Scientist: The target is the CxxH/CxxC protein from Bacillota: MDKKEKTIRIEGKDVALHPEHPVRFACMEHADTQIDEYVDEFEAAPDTYRAASIEDDKLDKRCRECGAPAEIALLREKGM

The starting antibody Fv, numbered sequentially along each chain, is: VH: QITLKESGPTLVKPTQTLTLTCTFSGFSLSINYIEISWIRQPPGKALEWLASINRRDEKLYNPSLKSRLTVTKDTSKNQVVLTMTNMDPVDTATYYCARLIIGTLAYWGQGTLVTVSS VL: DIQMTQSPSSLSTSVGDRVTITCRASQDINNYVAWYQQKPGKAPKLLIYDATKLHSGVASRFSGSGSGTDFTFTISSLQPEDVATYFCQQDGEGTWTFGQGTKLEIK

Modelled complex:
Amino acid sequence: MDKKEKTIRIEGKDVALHPEHPVRFACMEHADTQIDEYVDEFEAAPDTYRAASIEDDKLDKRCRECGAPAEIALLREKGM
Amino acid sequence: QITLKESGPTLVKPTQTLTLTCTFSGFSLSINYIEISWIRQPPGKALEWLASINRRDEKLYNPSLKSRLTVTKDTSKNQVVLTMTNMDPVDTATYYCARLIIGTLAYWGQGTLVTVSS
Amino acid sequence: DIQMTQSPSSLSTSVGDRVTITCRASQDINNYVAWYQQKPGKAPKLLIYDATKLHSGVASRFSGSGSGTDFTFTISSLQPEDVATYFCQQDGEGTWTFGQGTKLEIK
Repeated sequence: MDKKEKTIRIEGKDVALHPEHPVRFACMEHADTQIDEYVDEFEAAPDTYRAASIEDDKLDKRCRECGAPAEIALLREKGM
Repeated sequence: QITLKESGPTLVKPTQTLTLTCTFSGFSLSINYIEISWIRQPPGKALEWLASINRRDEKLYNPSLKSRLTVTKDTSKNQVVLTMTNMDPVDTATYYCARLIIGTLAYWGQGTLVTVSS
Repeated sequence: DIQMTQSPSSLSTSVGDRVTITCRASQDINNYVAWYQQKPGKAPKLLIYDATKLHSGVASRFSGSGSGTDFTFTISSLQPEDVATYFCQQDGEGTWTFGQGTKLEIK
């Protein structure tokens, strides 16, 4: 049996992620652009969190649009 | 870039209900997916938060005004609507809508002055 | 309910001077403080969020510091276009409250 469950640590809690929706990052200027693209691509609205609240040092926390340090994380919680 | 604009009456009589609309332009994103706050400012006074509505249609209200406020989304018109009942002259203020991003009021409309007077 | 006490209520100083404005929160709010600039007849403009981070397009002479309950906003060298009212705001407890503002003028 394959393990497909993804979790990420947010504000000290493990959060289950939707398996088919990525975690993305945006700066304040590009937050709305990135939400729009997320919805267009996945037909689902992302949840938003402070990027600093994501406790995972393997993720590239730079804005997907411009490469600046990100302020917002976009993701889909499982069951949402 | 996203642009917000408040619209509604500029003059309201005491006891009437105020209805304000926040209209969004500058991108195609549905209002259903973003968070919006309403804030007011009486002339020469501090800003006062009124209400917020998030992407899950969850609503937060200023506790001191909660019984008088309703915030809703109208996704067919891409608008957020604020209703405030039983207006009084002390409610005279400029009313703003603002884009709420992770707790921060990042982009503001120009505001609309609402005067409550006979 | 969190109260934000801002001081001073007004300040008059010279171009080139260092300006310091403080806010104190009635309880620990971590770093969830924003600072806004407001000119007469205009909407507030976000300058600083999360106590220390400059919003896009904001001049580097503006800065913020502090955590917990005590927060400071600084203009390192006052410019003529900085004449405005400045507000602090807490944004972390399911409500949003503002300081009463500091009116900044040039001598």

Colleague: All the structures and binding outcomes we discuss are computed predictions, and none is a measurement.

Scientist: What does heavy-chain I102F do?

Colleague: This CDR-H3 isoleucine lies against target M28, Y49, R50, E71 and I72, and its backbone hydrogen-bonds to R50. The variant ranks worse than the starting design, which remains the parent sequence. Phenylalanine keeps the hydrogen bond and reaches target T48, but leaves M28 and E71. The ring probably fits less well beside M28.

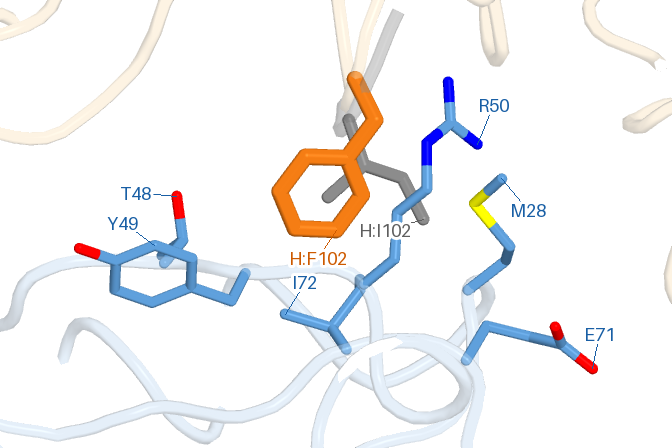
Heavy-chain I102F, with the old side chain gray, the new one orange, and target residues including M28, R50 and I72 blue. Each close-up shows one of several predicted models, with close polar atoms joined by dashes; the description keeps to bonds found in a majority of the models.

Scientist: And heavy-chain R56P together with I101L?

Colleague: R56, in CDR-H2, forms a salt bridge with target D47 and touches M80, while I101, in CDR-H3, rests on target M28, A31 and I72. The pair ranks worse. Leucine keeps the same partners, but proline makes no lasting contact, and heavy-chain R55 stops packing against target P46. Proline may distort its loop, though either mutation could be responsible.

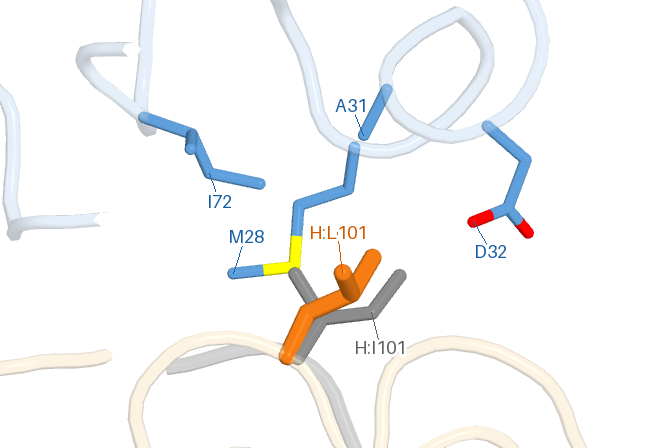
Heavy-chain I101L beside target M28, A31 and I72.

Scientist: How does heavy-chain R55F fare?

Colleague: R55 packs against target P46 and D47, hydrogen-bonding to the P46 backbone and pairing with the D47 charge. With phenylalanine, the design ranks worse. The ring still covers both residues, but heavy-chain I102 loses target Y49. The likely cost is that phenylalanine offers no hydrogen-bond donor to the oxygens here.

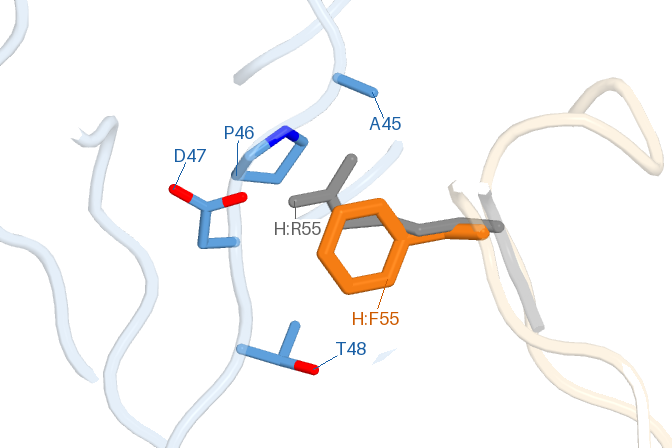
Heavy-chain R55F near target P46 and D47.

Scientist: What about amides at both positions, heavy-chain R55N and R56Q?

Colleague: Both arginines pair with target D47, and between them they also touch P46 and M80. This variant ranks worse. N55 hydrogen-bonds to the target P46 backbone and Q56 to D47, but their packing and salt bridges are gone. Hydrogen bonds alone seem insufficient at this patch.

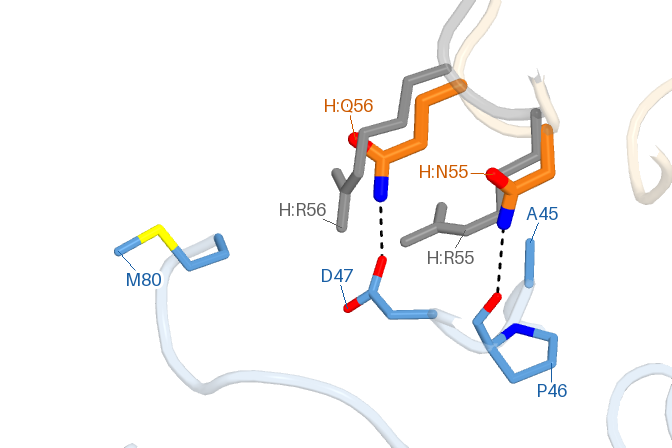
Heavy-chain R55N and R56Q with target P46, D47 and M80.

Scientist: What happens with heavy-chain G103R?

Colleague: The CDR-H3 glycine only grazes target R50. Arginine ranks worse. It adds no real contact, while neighboring heavy-chain I102 loses target M28, E71 and its backbone hydrogen bond to R50. A bulky positive side chain near the target's arginine may displace the loop.

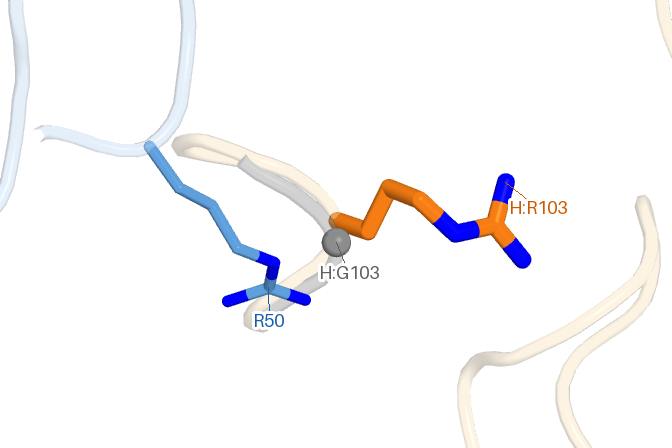
Heavy-chain G103R next to target R50.

Scientist: And heavy-chain L29P, in CDR-H1?

Colleague: The leucine leans on I35 and D36 in a target helix. Proline ranks better, so L29P joins the parent sequence. P29 touches target D32 and I35. Its ring restricts the backbone and may hold the loop in a shape that suits the helix, although the contacts alone don't explain the gain.

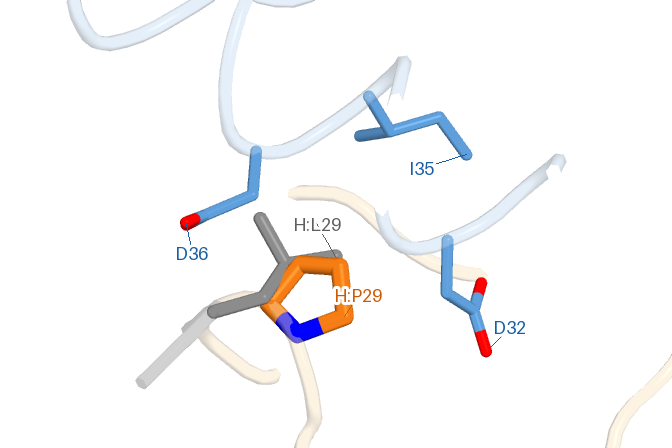
Heavy-chain L29P beside target D32, I35 and D36.

Scientist: On that parent sequence, what do heavy-chain R55V and I101M do?

Colleague: R55 now touches target A45 as well as P46 and D47, and lies near the like charge of target R76. I101 still meets target M28, A31 and I72. The combination ranks worse. Valine hardly reaches P46 or D47, methionine retains only M28, and heavy-chain F27 slips off target T33 and D36. Both mutated sites lose contact, so both may contribute.

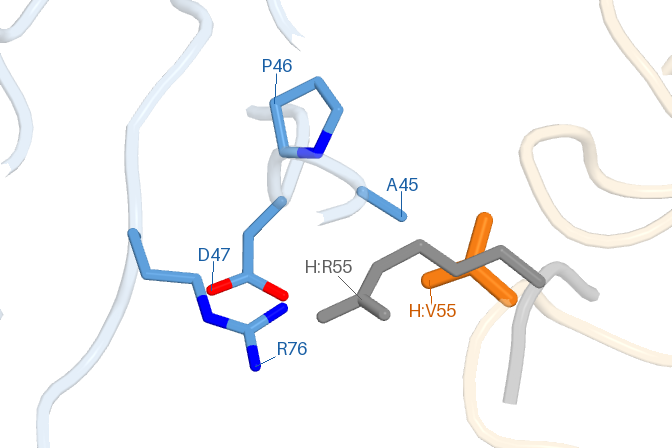
Heavy-chain R55V with target A45, P46, D47 and R76.

Scientist: How about heavy-chain I34L with R99K?

Colleague: I34 just brushes target D32, while R99, in CDR-H3, forms a salt bridge with it. The variant ranks far worse, even though lysine keeps that bridge. L34 has no stable contact, heavy-chain P29 shifts from target D32 to D36, and heavy-chain F27 loses target T33 and D36. Either mutation might disturb how CDR-H1 sits on the helix.

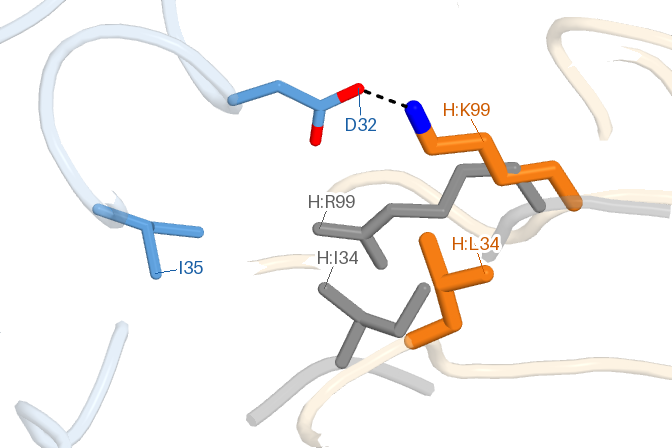
Heavy-chain R99K and I34L near target D32 and I35.

Scientist: What comes of heavy-chain I101N plus Y107N?

Colleague: I101 covers target M28, A31 and I72, whereas Y107 only skims target M28 and E29. This pair ranks far worse, and the complex is too uncertain for new contacts to be described. A polar amide plausibly suits that hydrophobic patch poorly, but Y107N may share the blame.

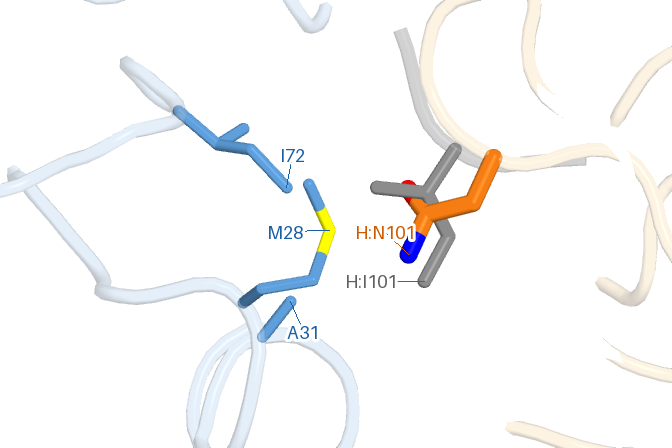
Heavy-chain I101N with target M28, A31 and I72.

Scientist: And heavy-chain Y33F?

Colleague: This CDR-H1 tyrosine rests against target V39 and A45. The ranking is about the same, so the parent sequence keeps tyrosine. Phenylalanine touches the same residues, suggesting that the ring does the work and the hydroxyl adds little.

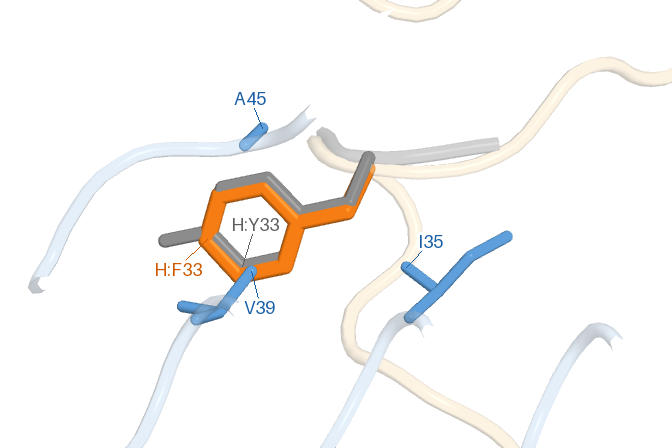
Heavy-chain Y33F beside target V39 and A45.

Scientist: What about heavy-chain I102R with light-chain D50Y?

Colleague: I102 sits among target M28, Y49, R50, E71 and I72. Light-chain D50 makes a salt bridge to target R50, though it is also near the negative E71. Together the mutations rank far worse, with no reliable binding arrangement predicted. Adding a positive charge near target R50 while removing one of its acidic partners is probably unfavorable, but the effects can't be separated.

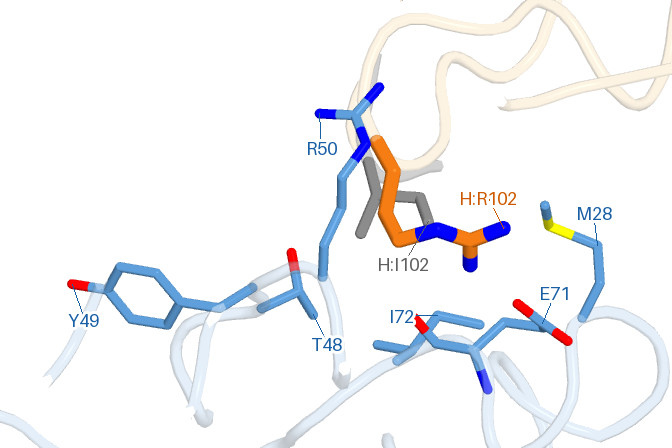
Heavy-chain I102R, overlaid on the parent sequence's pose, with target residues including M28, R50 and E71.

Scientist: How do heavy-chain R56L and light-chain K53N compare with the parent sequence?

Colleague: R56 pairs with target D47 and touches M80, while K53 lies against target E71 in a salt bridge. The variant ranks about level and isn't carried forward. Both bridges vanish, leaving only glancing contacts with M80 and E71. However, heavy-chain A106 gains target M28, and light-chain D50 is no longer close to target E71. Those changes may compensate, or the bridges may be worth little.

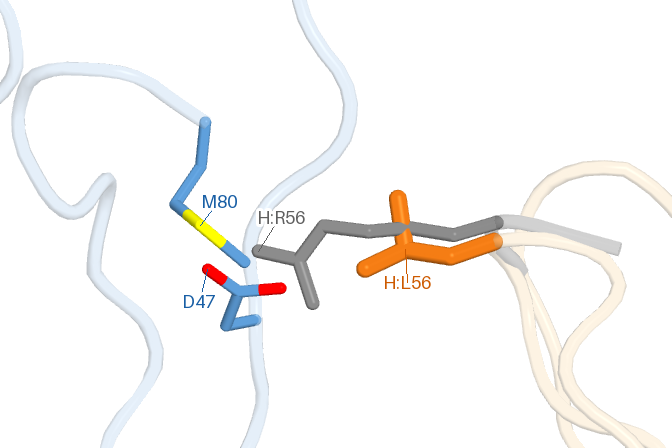
Heavy-chain R56L near target D47 and M80.

Scientist: What does heavy-chain I102M give?

Colleague: The isoleucine spans target M28, Y49, R50, E71 and I72. Methionine ranks worse. Like phenylalanine, it keeps the backbone bond to R50 and picks up target T48 while giving up M28 and E71. Being hydrophobic is apparently not enough, and the compact, branched shape may matter.

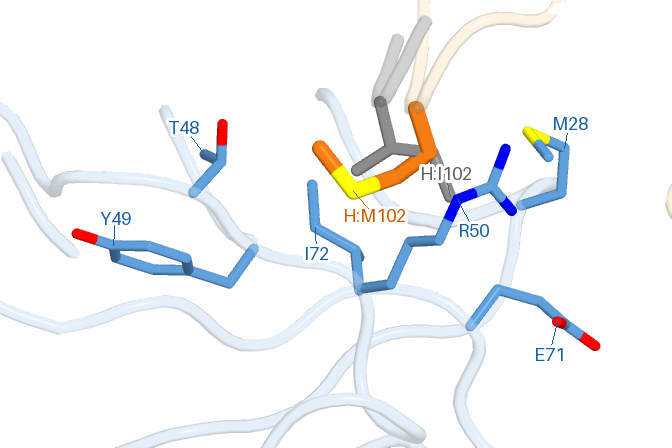
Heavy-chain I102M among target M28, T48, Y49, R50, E71 and I72.

Scientist: And heavy-chain R99T alone?

Colleague: R99 supplies the salt bridge to target D32. Threonine ranks far worse, and the antibody can't be placed with confidence. A short, neutral side chain can't form that bridge. Since the lysine-containing variant also fares badly, arginine's reach and broad charged head may matter beyond charge alone.

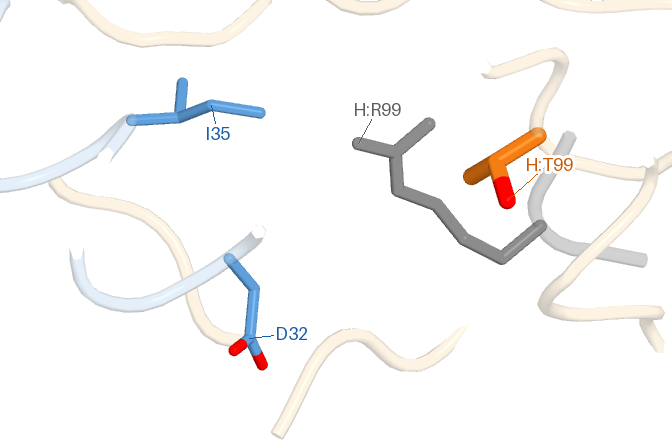
Heavy-chain R99T with target D32 and I35.

Scientist: What happens with heavy-chain I31V and R55H?

Colleague: I31 has no consistent target contact. R55 touches target A45 and P46, bonds to the P46 backbone and pairs with D47, close to the positive R76. This variant ranks better and becomes the parent sequence. H55 packs against A45 and D47 and hydrogen-bonds to both D47 and the P46 backbone, while heavy-chain R56 gains a hydrogen bond to the target M80 backbone. Histidine may preserve packing and polar contacts with less repulsion from R76 at this position. V31 makes no lasting contact, but it could contribute indirectly.

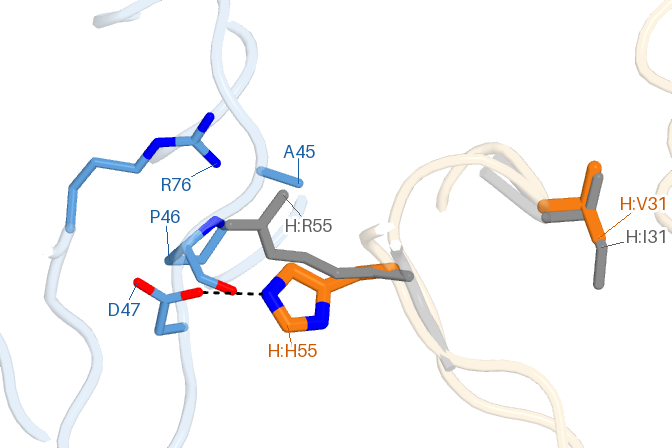
Heavy-chain R55H and I31V with target A45, P46, D47 and R76.

Scientist: How about light-chain E93N?

Colleague: This CDR-L3 glutamate has no stable partner on the target. The ranking is essentially unchanged, and the parent sequence stands. Asparagine finds no partner either, although light-chain Y49 gains a hydrogen bond to target E71. The position seems peripheral.

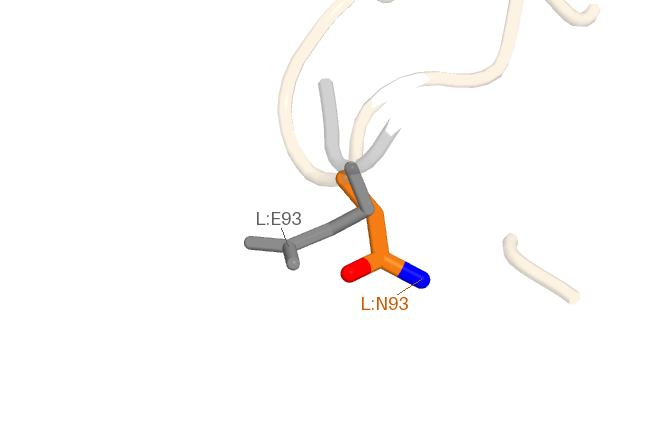
Light-chain E93N, with no target residue near enough to draw.

Scientist: Which design is best overall?

Colleague: The one carrying heavy-chain L29P, I31V and R55H. It ranks far better than the start and has a confidently predicted interface. Its sequence is: VH: QITLKESGPTLVKPTQTLTLTCTFSGFSPSVNYIEISWIRQPPGKALEWLASINHRDEKLYNPSLKSRLTVTKDTSKNQVVLTMTNMDPVDTATYYCARLIIGTLAYWGQGTLVTVSS VL: DIQMTQSPSSLSTSVGDRVTITCRASQDINNYVAWYQQKPGKAPKLLIYDATKLHSGVASRFSGSGSGTDFTFTISSLQPEDVATYFCQQDGEGTWTFGQGTKLEIK

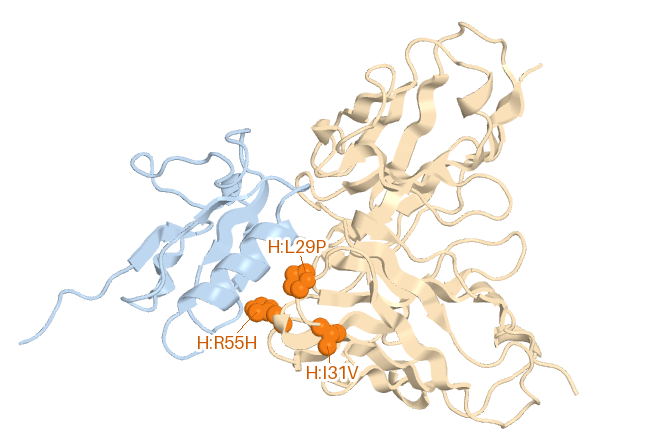
The final complex, with the target pale blue, the antibody pale orange and the side chains that differ from the start as orange spheres.

Scientist: So what does this target want from a binder?

Colleague: The predictions favor a CDR-H3 with arginine at heavy-chain 99 for target D32, and isoleucines at 101 and 102 for the hydrophobic surface around target M28 and I72. Glycine at 103 seems to preserve the neighboring backbone bond to target R50. Along the target helix, they favor heavy-chain P29 against D32 and I35, with either tyrosine or phenylalanine at heavy-chain 33 over V39. Heavy-chain 55 appears to need a side chain that both packs and makes polar contacts with target P46 and D47, as histidine does. The best design also keeps the acidic light-chain D50 and D91 beside target R50, whereas the salt bridges from heavy-chain R56 and light-chain K53 look replaceable.

In the heavy chain, the predictions argue against aromatic or long side chains at 102, arginine at 103, purely nonpolar residues at 55 and shortening R99. Polar or charged residues at 101 and 102 also look risky, though that evidence comes only from paired mutations.